The target is the putative Se/S carrier protein-like domain-containing protein from Eubacteriales, of which this sequence may be a single domain. Its site spans a helix face, the loop that follows, and neighbouring strands.

Target: MERNYMIITFSSTHQAIHFERLLLGRFAIEMIPTPRDITASCGLSLKFEKEDLSSILDALKAEDLSGKQLYEYIEEKQIRKMITIGWEDAYATKA

Starting antibody Fv: VH: EVQLQQSGPELEKPGASVKISCKASGYTADWVIMNWVKQSNGKSLEWIGNILPEVDFTSYNQKFKGRATLTVDKSSSTAYMQLKSLTSEDSAVYYCARSYLGDNGFYYWGQGTTLTVSS VL: DIQMTQSPASLSASVGETVTITCRASKNIFKKLAWYQQKQGKSPQLLVYNAKNLAEGVPSRFSGSGSGTQFSLKINSLQPEDFGSYYCQHLGFTEVTFGGGTKLEIK

Folding the sequences together gives this model.
């Protein structure tokens, strides 16, 4: 069974809390420990389902994305794959 | 098995401060959040705040912000909740309760600490 | 900012009956809802997390349901040990709110 989810990493705890507050009540998000295969300044990350990516990108249009990175995780049967997604590519694909 | 042992009952006067401890024992995991909860009249539950030591983060219910202070001593696995400027409305039972980042339940609760504030 | 409205505030029932307790959130909390049981003189104990998942050791006569803003805890075939108080809870990272509680008493 394939599981596709998204993670946003941050450069500070303050940034992580800001994004959580922005999206809370609007989208199904979860604050999680930053996955160990990602090197990031902040140990907190936001997780959400891939199905919500387009709508979340719309909600983030006016936000400063510097210091933040988007990842996609794809899990198929015992194999886990991580893809780094540039913000420009994410918004271009959305369009 | 995780156990949370809280400090004993407190009797205080209005205007004083109190510091309640919560010592964790047993198996532990990373990314543990300690929560504090007030129970008034044996009925109403109010969240006071939480602390996540891994990222030096605390948050508070607005009602308690400025009066409550949450800390953790990692070497003794003990969390503390300090409440200052006490009034009789702070008379209640106070619980510590553990959750984990990325999880949605308070899986372990302390036995509770009774605070009585009277003149 | 999220408020949890729990009903009923009290409920009388006999052993063997089925009861339902409800909880409404003032905003969409998706599945971030827990249920707790508190017996007289004891600490609360987790019953249900993520709206529908039974905590370890919880009997299958308990079930949680709902998502979004409307949630229920159902107790089938009440047992003597089920009498006590029940609380719903929204659990976020920086925002946690309890419902007002439901006291379940033996009729």
């Amino acid at each position: 069974m394939e599981r596709n989810y998204m993670i946003i990493t941050f450069s500070s705890t303050h940034q992580a809390i800001h994004f959580e507050r922005l999206l809370l009540g609007r989208f199904a998000i979860e604050m999680i420990p930053t996955p160990r295969d990602i090197t990031a300044s902040c140990g907190l990350s936001l997780k959400f389902e891939k199905e919500d990516l387009s709508s979340i990108l719309d909600a983030l249009k006016a936000e400063d994305l510097s210091g933040k990175q988007l990842y996609e995780y794809i899990e198929e049967k015992q194999i886990r794959k991580m893809i780094t997604i540039g913000w420009e590519d994410a918004y271009a694909t959305k369009a | 098995e995780v156990q949370l042992q809280q400090s004993g009952p407190e009797l205080e006067k209005p205007g004083a401060s109190v510091k309640i401890s919560c010592k964790a024992s047993g198996y532990t995991a990373d990314w543990v959040i300690m929560n504090w909860v007030k129970q008034s009249n044996g009925k109403s539950l109010e969240w006071i705040g939480n602390i996540l030591p891994e990222v030096d983060f605390t948050s508070y219910n607005q009602k308690f912000k400025g009066r409550a202070t949450l800390t953790v001593d990692k070497s003794s696995s003990t969390a503390y909740m300090q409440l200052k400027s006490l009034t009789s409305e702070d008379s209640a039972v106070y619980y510590c309760a553990r959750s984990y980042l990325g999880d949605n339940g308070f899986y372990y609760w302390g036995q509770g600490t009774t605070l009585t504030v009277s003149s | 900012d999220i408020q949890m409205t729990q009903s009923p505030a009290s409920l009388s029932a006999s052993v063997g009956e089925t009861v339902t307790i409800t909880c409404r959130a003032s905003k969409n909390i998706f599945k971030k809802l827990a249920w707790y049981q508190q017996k007289q003189g004891k600490s609360p104990q987790l019953l249900v997390y993520n709206a529908k998942n039974l905590a370890e050791g919880v009997p299958s006569r308990f079930s949680g349901s709902g998502s979004g803003t409307q949630f229920s805890l159902k107790i089938n075939s009440l047992q003597p040990e089920d009498f006590g108080s029940y609380y719903c809870q929204h659990l976020g990272f920086t925002e946690v709110t309890f419902g007002g509680g439901t006291k379940l008493e033996i009729k």

Residues are numbered sequentially along each chain, not by an antibody scheme. H: and L: mark the heavy and light chains, and target residues have no prefix. All structures and effects on binding here come from computation rather than measurement.

In the starting design, CDR-L3 meets the helix: L:F93 lies against I17, E20, M31 and L44, and L:T94 hydrogen-bonds to E20 and R21. In CDR-L1, L:F30 covers loop residues R26 to A28, and L:K32 forms a salt bridge with E30. The heavy chain reaches P33 and G43 through H:W31, T13 and I17 through H:F57, and the M31 to P33 strand through H:L101. Each variant is compared with the baseline, the best design up to that point.

L:T94S ranks better and becomes the baseline. Serine keeps the hydroxyl and the hydrogen bonds to E20 and R21, while adding backbone hydrogen bonds to both and a contact with I17. Shedding the methyl group probably lets CDR-L3 settle closer to the helix. The gain comes despite loss of the L:K32 salt bridge.

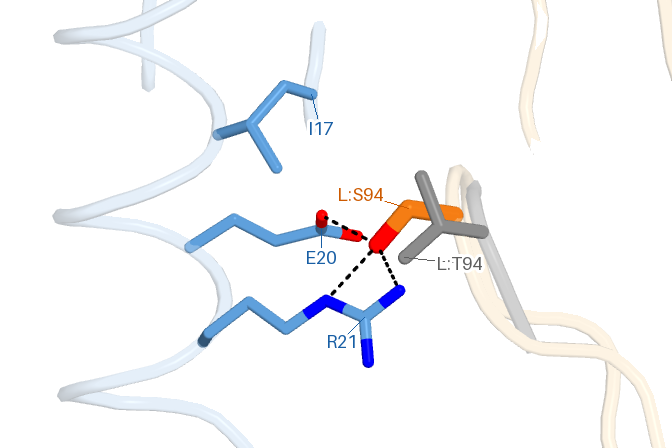
L:T94S beside I17, E20 and R21, with the old side chain gray, the new one orange and target residues blue. In every panel, a dashed line is a polar contact in that particular model; the description keeps to bonds found in a majority of the models.

H:W31M + L:G92H is expected to reduce affinity. In CDR-H1, methionine still touches P33. In CDR-L3, where glycine hardly reached E20, histidine hydrogen-bonds to E20 and the I29 backbone and lies against L24. However, L:S94 loses its I17 contact and its backbone bond to E20. The histidine may disturb its own loop, though losing the tryptophan could also be responsible.

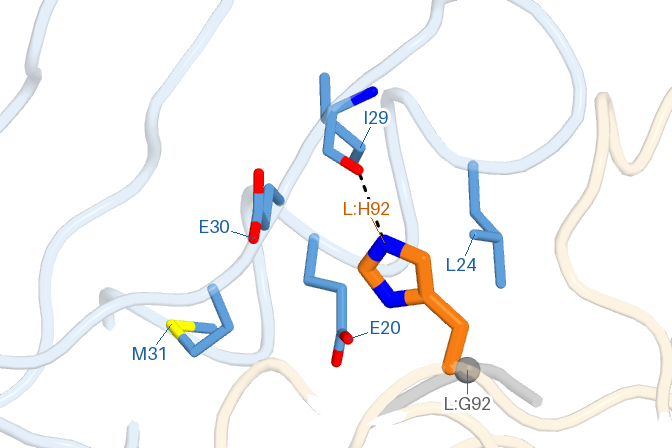
L:G92H with E20, L24, I29, E30 and M31.

H:L101F + H:G102F, both in CDR-H3, ranks worse. H:F101 retains the leucine's strand contacts and reaches L44, and H:F102 lies on I32 and P33, where glycine only grazed E30 and M31. Meanwhile L:F93 comes away from I17 and E20, and L:F30 from R26. The added bulk may shift the antibody at the light chain's expense.

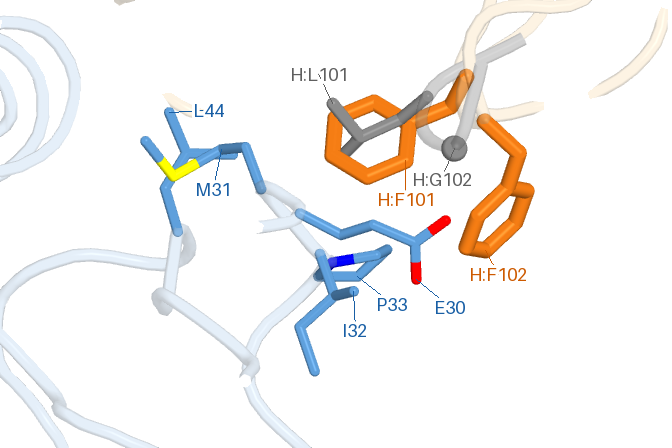
H:L101F + H:G102F with E30 to P33 and L44.

With L:F30V + L:F93I, predicted affinity falls sharply. Valine holds only A28 of the loop stretch that phenylalanine covered. Isoleucine stays on I17 and E20 but gives up M31 and L44. Both replacements branch close to the backbone and probably lack the reach to cover these surfaces.

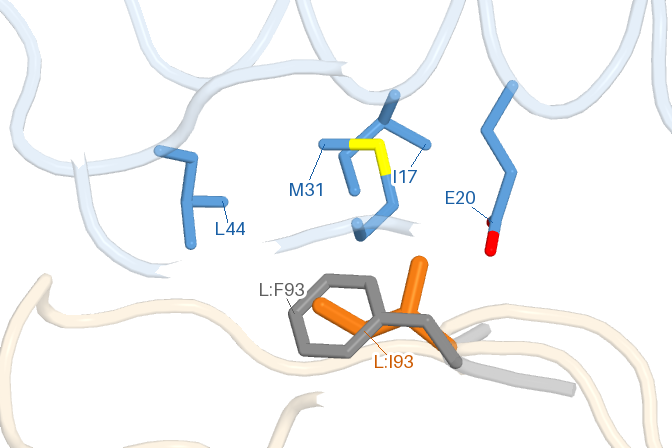
L:F93I with I17, E20, M31 and L44.

L:G92S + L:F93L is expected to enhance affinity, and both replacements are carried forward. Serine adds a contact with L24. Leucine gives up packing against E20 but keeps the backbone bond to it and, unlike isoleucine, still spans I17, M31 and L44. That hydrophobic patch evidently does not require a ring. L:K27 and L:K32 also gain contacts with G25 and L24, respectively, while L:S94 loses a hydrogen bond to R21. The two replacements' contributions cannot be separated.

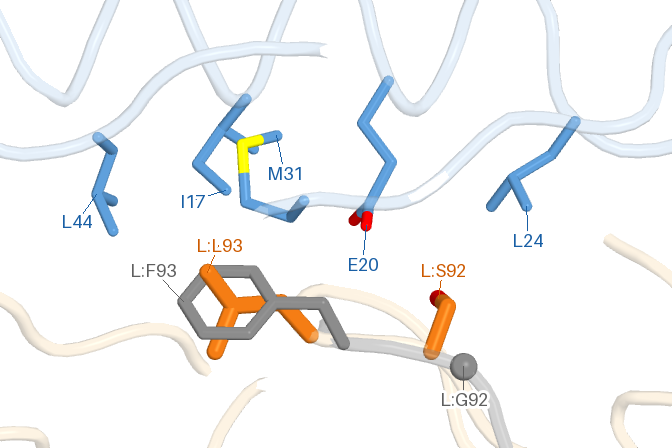
L:G92S + L:F93L with I17, E20, L24, M31 and L44.

H:W31V + H:L101Y ranks below this baseline. Valine has no lasting contact where tryptophan rested on P33, and tyrosine keeps I32, P33 and L44 but misses M31. L:L93 also leaves I17. Thinner coverage of the hydrophobic strand is a plausible cause.

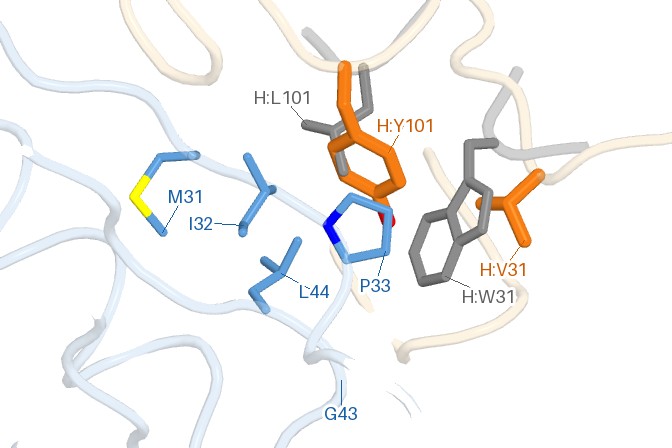
H:W31V + H:L101Y with M31, I32, P33, G43 and L44.

L:N28Y + L:F30W ranks better, and the baseline takes on both. Asparagine only brushed G25 and R26, whereas tyrosine lies along R26, F27 and A28 and forms a backbone-to-backbone hydrogen bond with G25. It takes over the surface that L:F30 occupied, and the tryptophan sits on A28 and I29. Together, the broad aromatic side chains cover more of the target loop, which likely explains the gain.

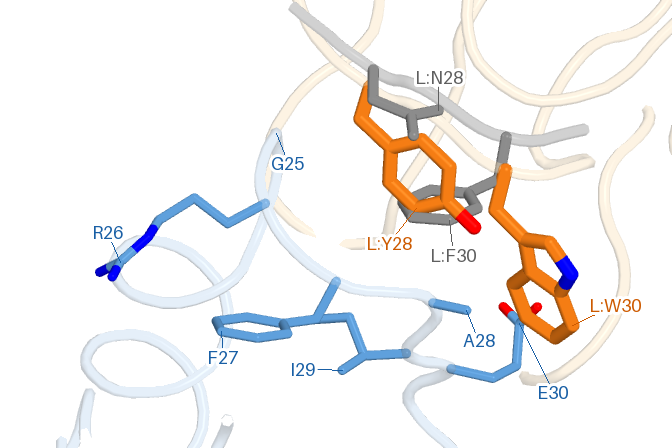
L:N28Y + L:F30W along G25 to E30.

H:F57L + L:S92T is expected to reduce affinity. Locally, little is lost: leucine in CDR-H2 keeps I17 and adds T13, and threonine stays on L24. Farther off, H:W31 leaves G43, and CDR-H3 loses the baseline's hydrogen bonds from H:G102 to the M31 backbone and from H:N104 to E30. A shift along the strand may be the cost, but it cannot be assigned to either replacement.

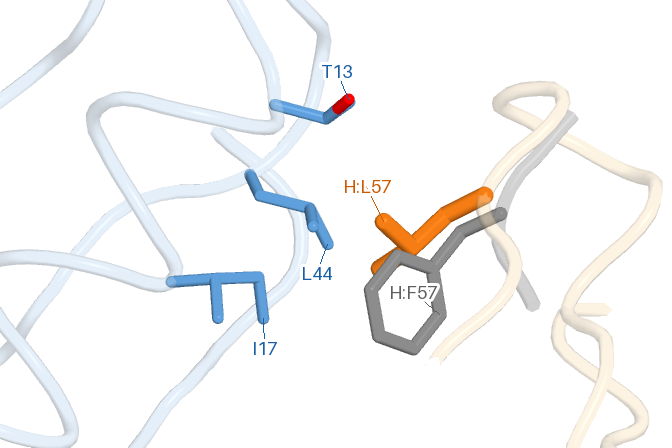
H:F57L with T13, I17 and L44.

L:S94R ranks far worse. Serine touched I17 and bonded to E20 through both backbone and side chain, but with arginine the complex cannot be modelled reliably. Although a positive charge might seem to suit E20, arginine is probably too long for this close approach to the helix and may also be repelled by R21.

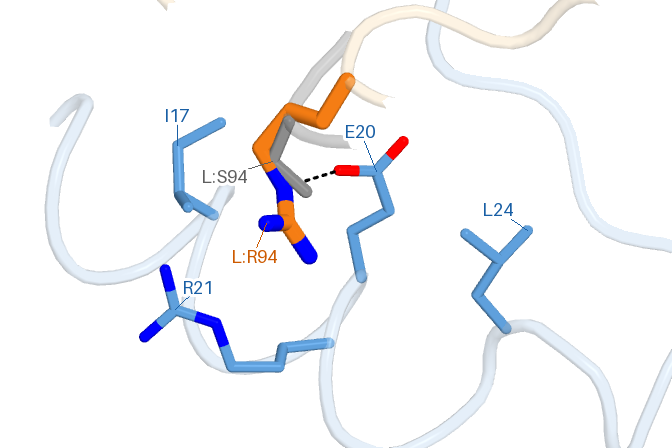
L:S94R with I17, E20, R21 and L24.

H:L101Y + L:Y28T brings a large drop in predicted affinity. H:Y101 keeps only P33 of the leucine's strand contacts, and the CDR-H3 hydrogen bonds to M31 and E30 disappear. L:T28 merely touches G25, losing the backbone bond and the coverage of R26 to A28, while L:W30 leaves I29. The hold on both strand and loop appears to loosen.

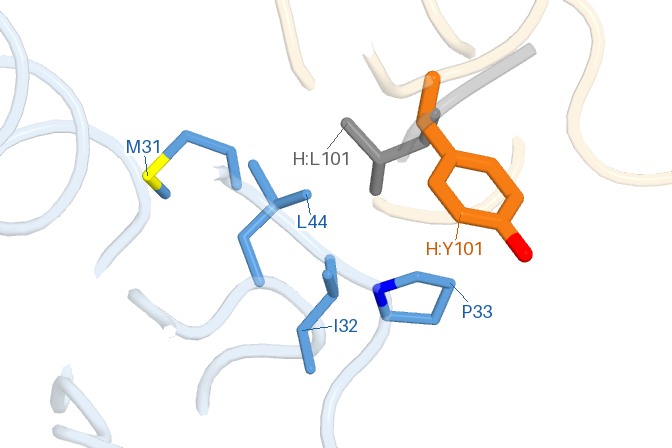
H:L101Y with M31, I32, P33 and L44.

H:F57K + L:S94T ranks much worse and leaves the binding mode uncertain. Lysine puts a charge where phenylalanine lay on hydrophobic I17, and threonine restores the methyl group next to the helix. The starting design accommodated that threonine, so lysine is the likelier main cause, though it is not tested alone.

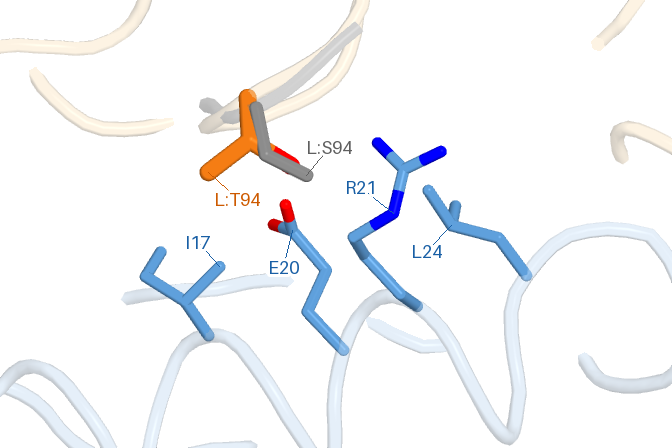
L:S94T with I17, E20, R21 and L24, the variant laid onto the earlier design's pose.

For H:V55A + L:S94R, affinity is expected to fall steeply, and no dependable placement on the target emerges. Alanine shortens a CDR-H2 side chain that touched T13 and L44. Since L:S94R alone has a similar effect, this variant says little about the alanine.

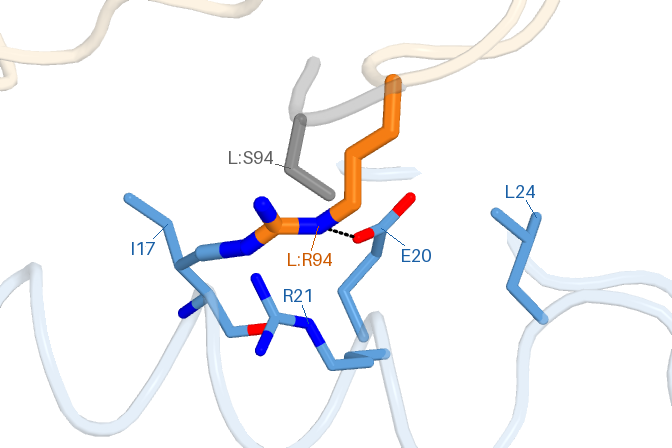
L:S94R with I17, E20, R21 and L24.

H:L101I + H:N104D ranks worse. Isoleucine touches the same strand residues as leucine, but aspartate loses the asparagine's hydrogen bond to E30, and the H:G102 backbone bond to M31 also goes. Swapping a hydrogen-bond donor for a negative charge beside a glutamate is the more obvious liability.

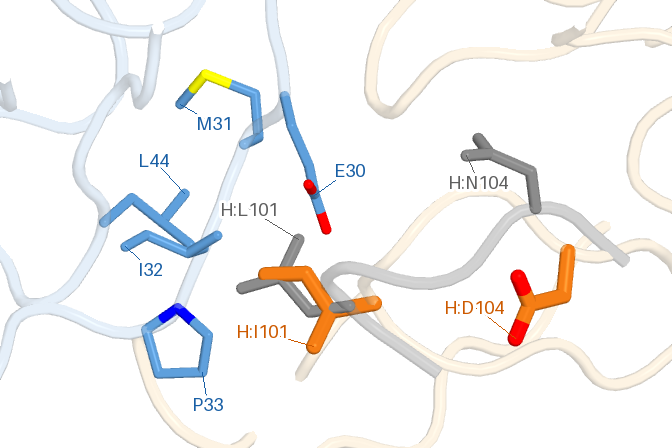
H:L101I + H:N104D with E30 to P33 and L44.

H:L52F is expected to reduce affinity. At this CDR-H2 position, the ring only skims L44, as leucine did. Neighbouring contacts rearrange, with H:F57 reaching T13 and H:L101 reaching L44, but H:W31 leaves G43 and the H:G102 bond to M31 is lost. The larger side chain seems to move its neighbours without adding a useful contact of its own.

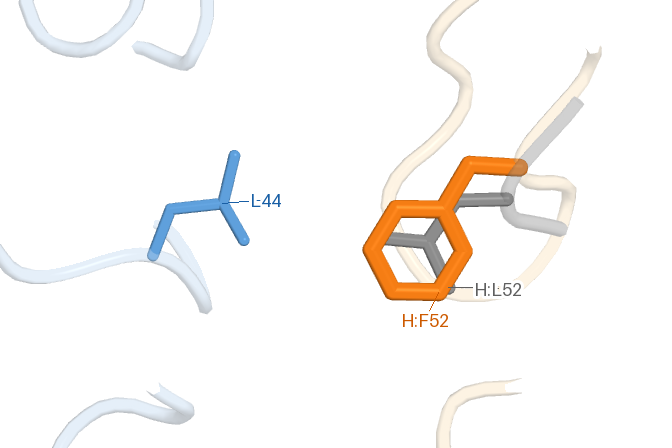
H:L52F beside L44.

H:W31F + H:L52M also ranks worse. Methionine does settle against L44, but phenylalanine covers only P33, whereas tryptophan reached G43 too. The CDR-H3 hydrogen bonds to M31 and E30 are again absent, and their loss may outweigh the new packing.

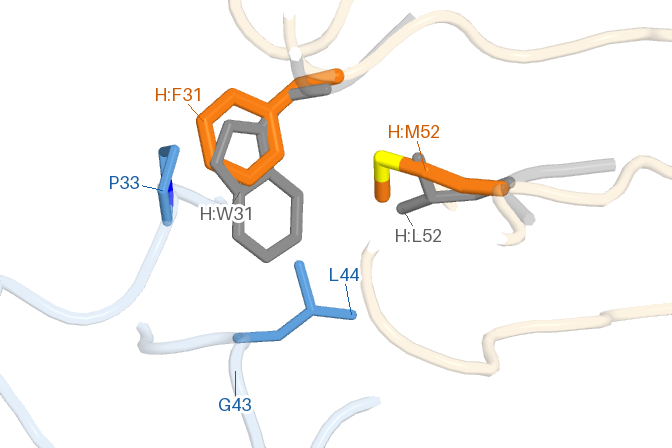
H:W31F + H:L52M with P33, G43 and L44.

L:K32L + L:E95W leaves predicted affinity about the same, and the baseline stands. Leucine gives up the lysine's L24 contact and E30 salt bridge, while L:W30 moves from I29 onto E30. Tryptophan in CDR-L3 finds no stable contact where glutamate grazed L24. Unless the replacements offset each other, the salt bridge appears to contribute little.

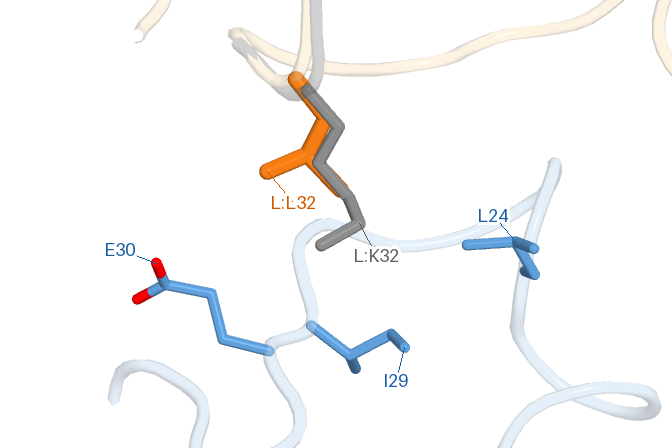
L:K32L with L24, I29 and E30.

L:E95T ranks about level with the baseline and is not kept. Threonine, like glutamate, only brushes L24, and the other contacts are unchanged. This position seems peripheral to the interface.

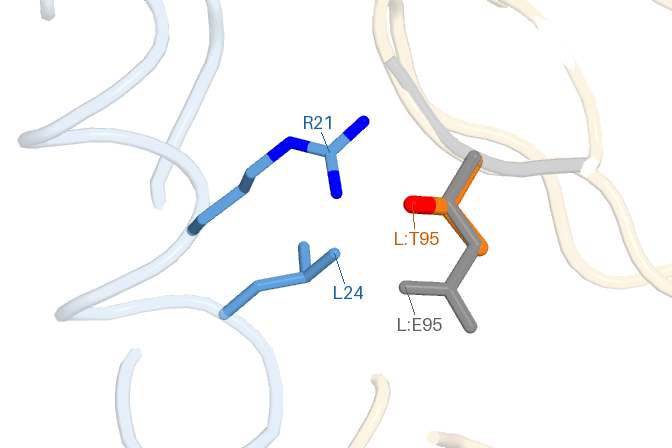
L:E95T with R21 and L24.

H:F57Y + L:Y28F has little predicted effect on affinity and is not adopted. H:Y57 keeps I17 and adds T13, while L:F28 reproduces the tyrosine's loop contacts, including the G25 backbone bond. L:L93 loses M31 and its bond to E20 without an evident net penalty. At both replaced positions, the ring seems to matter more than the hydroxyl.

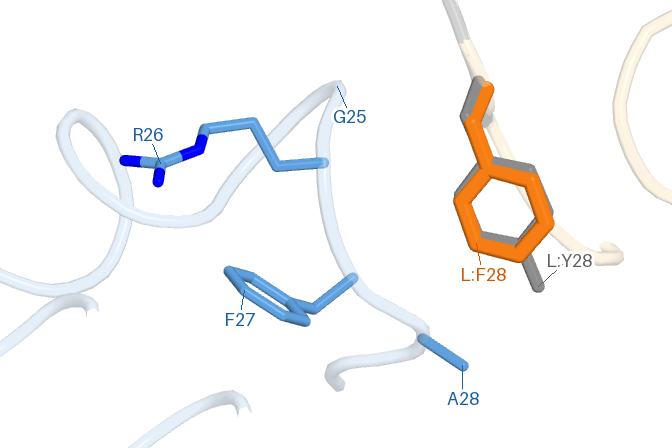
L:Y28F along G25 to A28.

The best design overall is L:N28Y + L:F30W + L:G92S + L:F93L + L:T94S, with the heavy chain unchanged. It ranks far better than the starting design, and its interface is modelled with confidence.

Final design: VH: EVQLQQSGPELEKPGASVKISCKASGYTADWVIMNWVKQSNGKSLEWIGNILPEVDFTSYNQKFKGRATLTVDKSSSTAYMQLKSLTSEDSAVYYCARSYLGDNGFYYWGQGTTLTVSS VL: DIQMTQSPASLSASVGETVTITCRASKYIWKKLAWYQQKQGKSPQLLVYNAKNLAEGVPSRFSGSGSGTQFSLKINSLQPEDFGSYYCQHLSLSEVTFGGGTKLEIK

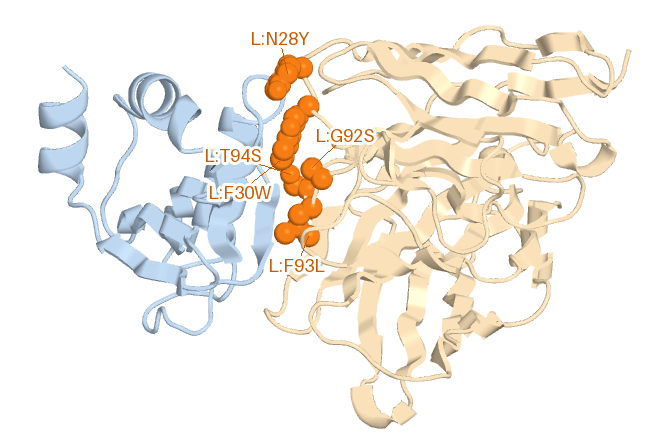
The whole final complex, with the target pale blue, the binder pale orange and side chains that differ from the start as orange spheres.

For this target, the predictions favor aromatic coverage of the G25 to I29 loop, with tyrosine or phenylalanine at L:28 alongside tryptophan at L:30. Against the helix they favor a compact CDR-L3: serine at L:92 beside L24, leucine at L:93 reaching I17, M31 and L44, and serine at L:94 hydrogen-bonding to E20. L:95 and, less certainly, L:32 tolerate change.

On the heavy chain, they favor keeping H:W31 over P33 and G43, an aromatic at H:57 against I17, and H:L101 on the hydrophobic strand, with H:G102 and H:N104 hydrogen-bonding to M31 and E30. Most of these preferences rest on paired replacements, so they are tentative individually.

The clearest things to avoid are arginine at L:94 and, more mildly, phenylalanine at H:52. Paired variants also argue against short branched side chains at L:28, L:30 and L:93, extra bulk at H:101 and H:102, lysine near I17, and aspartate facing E30. Added contacts at one position often fail to improve the ranking when they come with lost packing or hydrogen bonds elsewhere.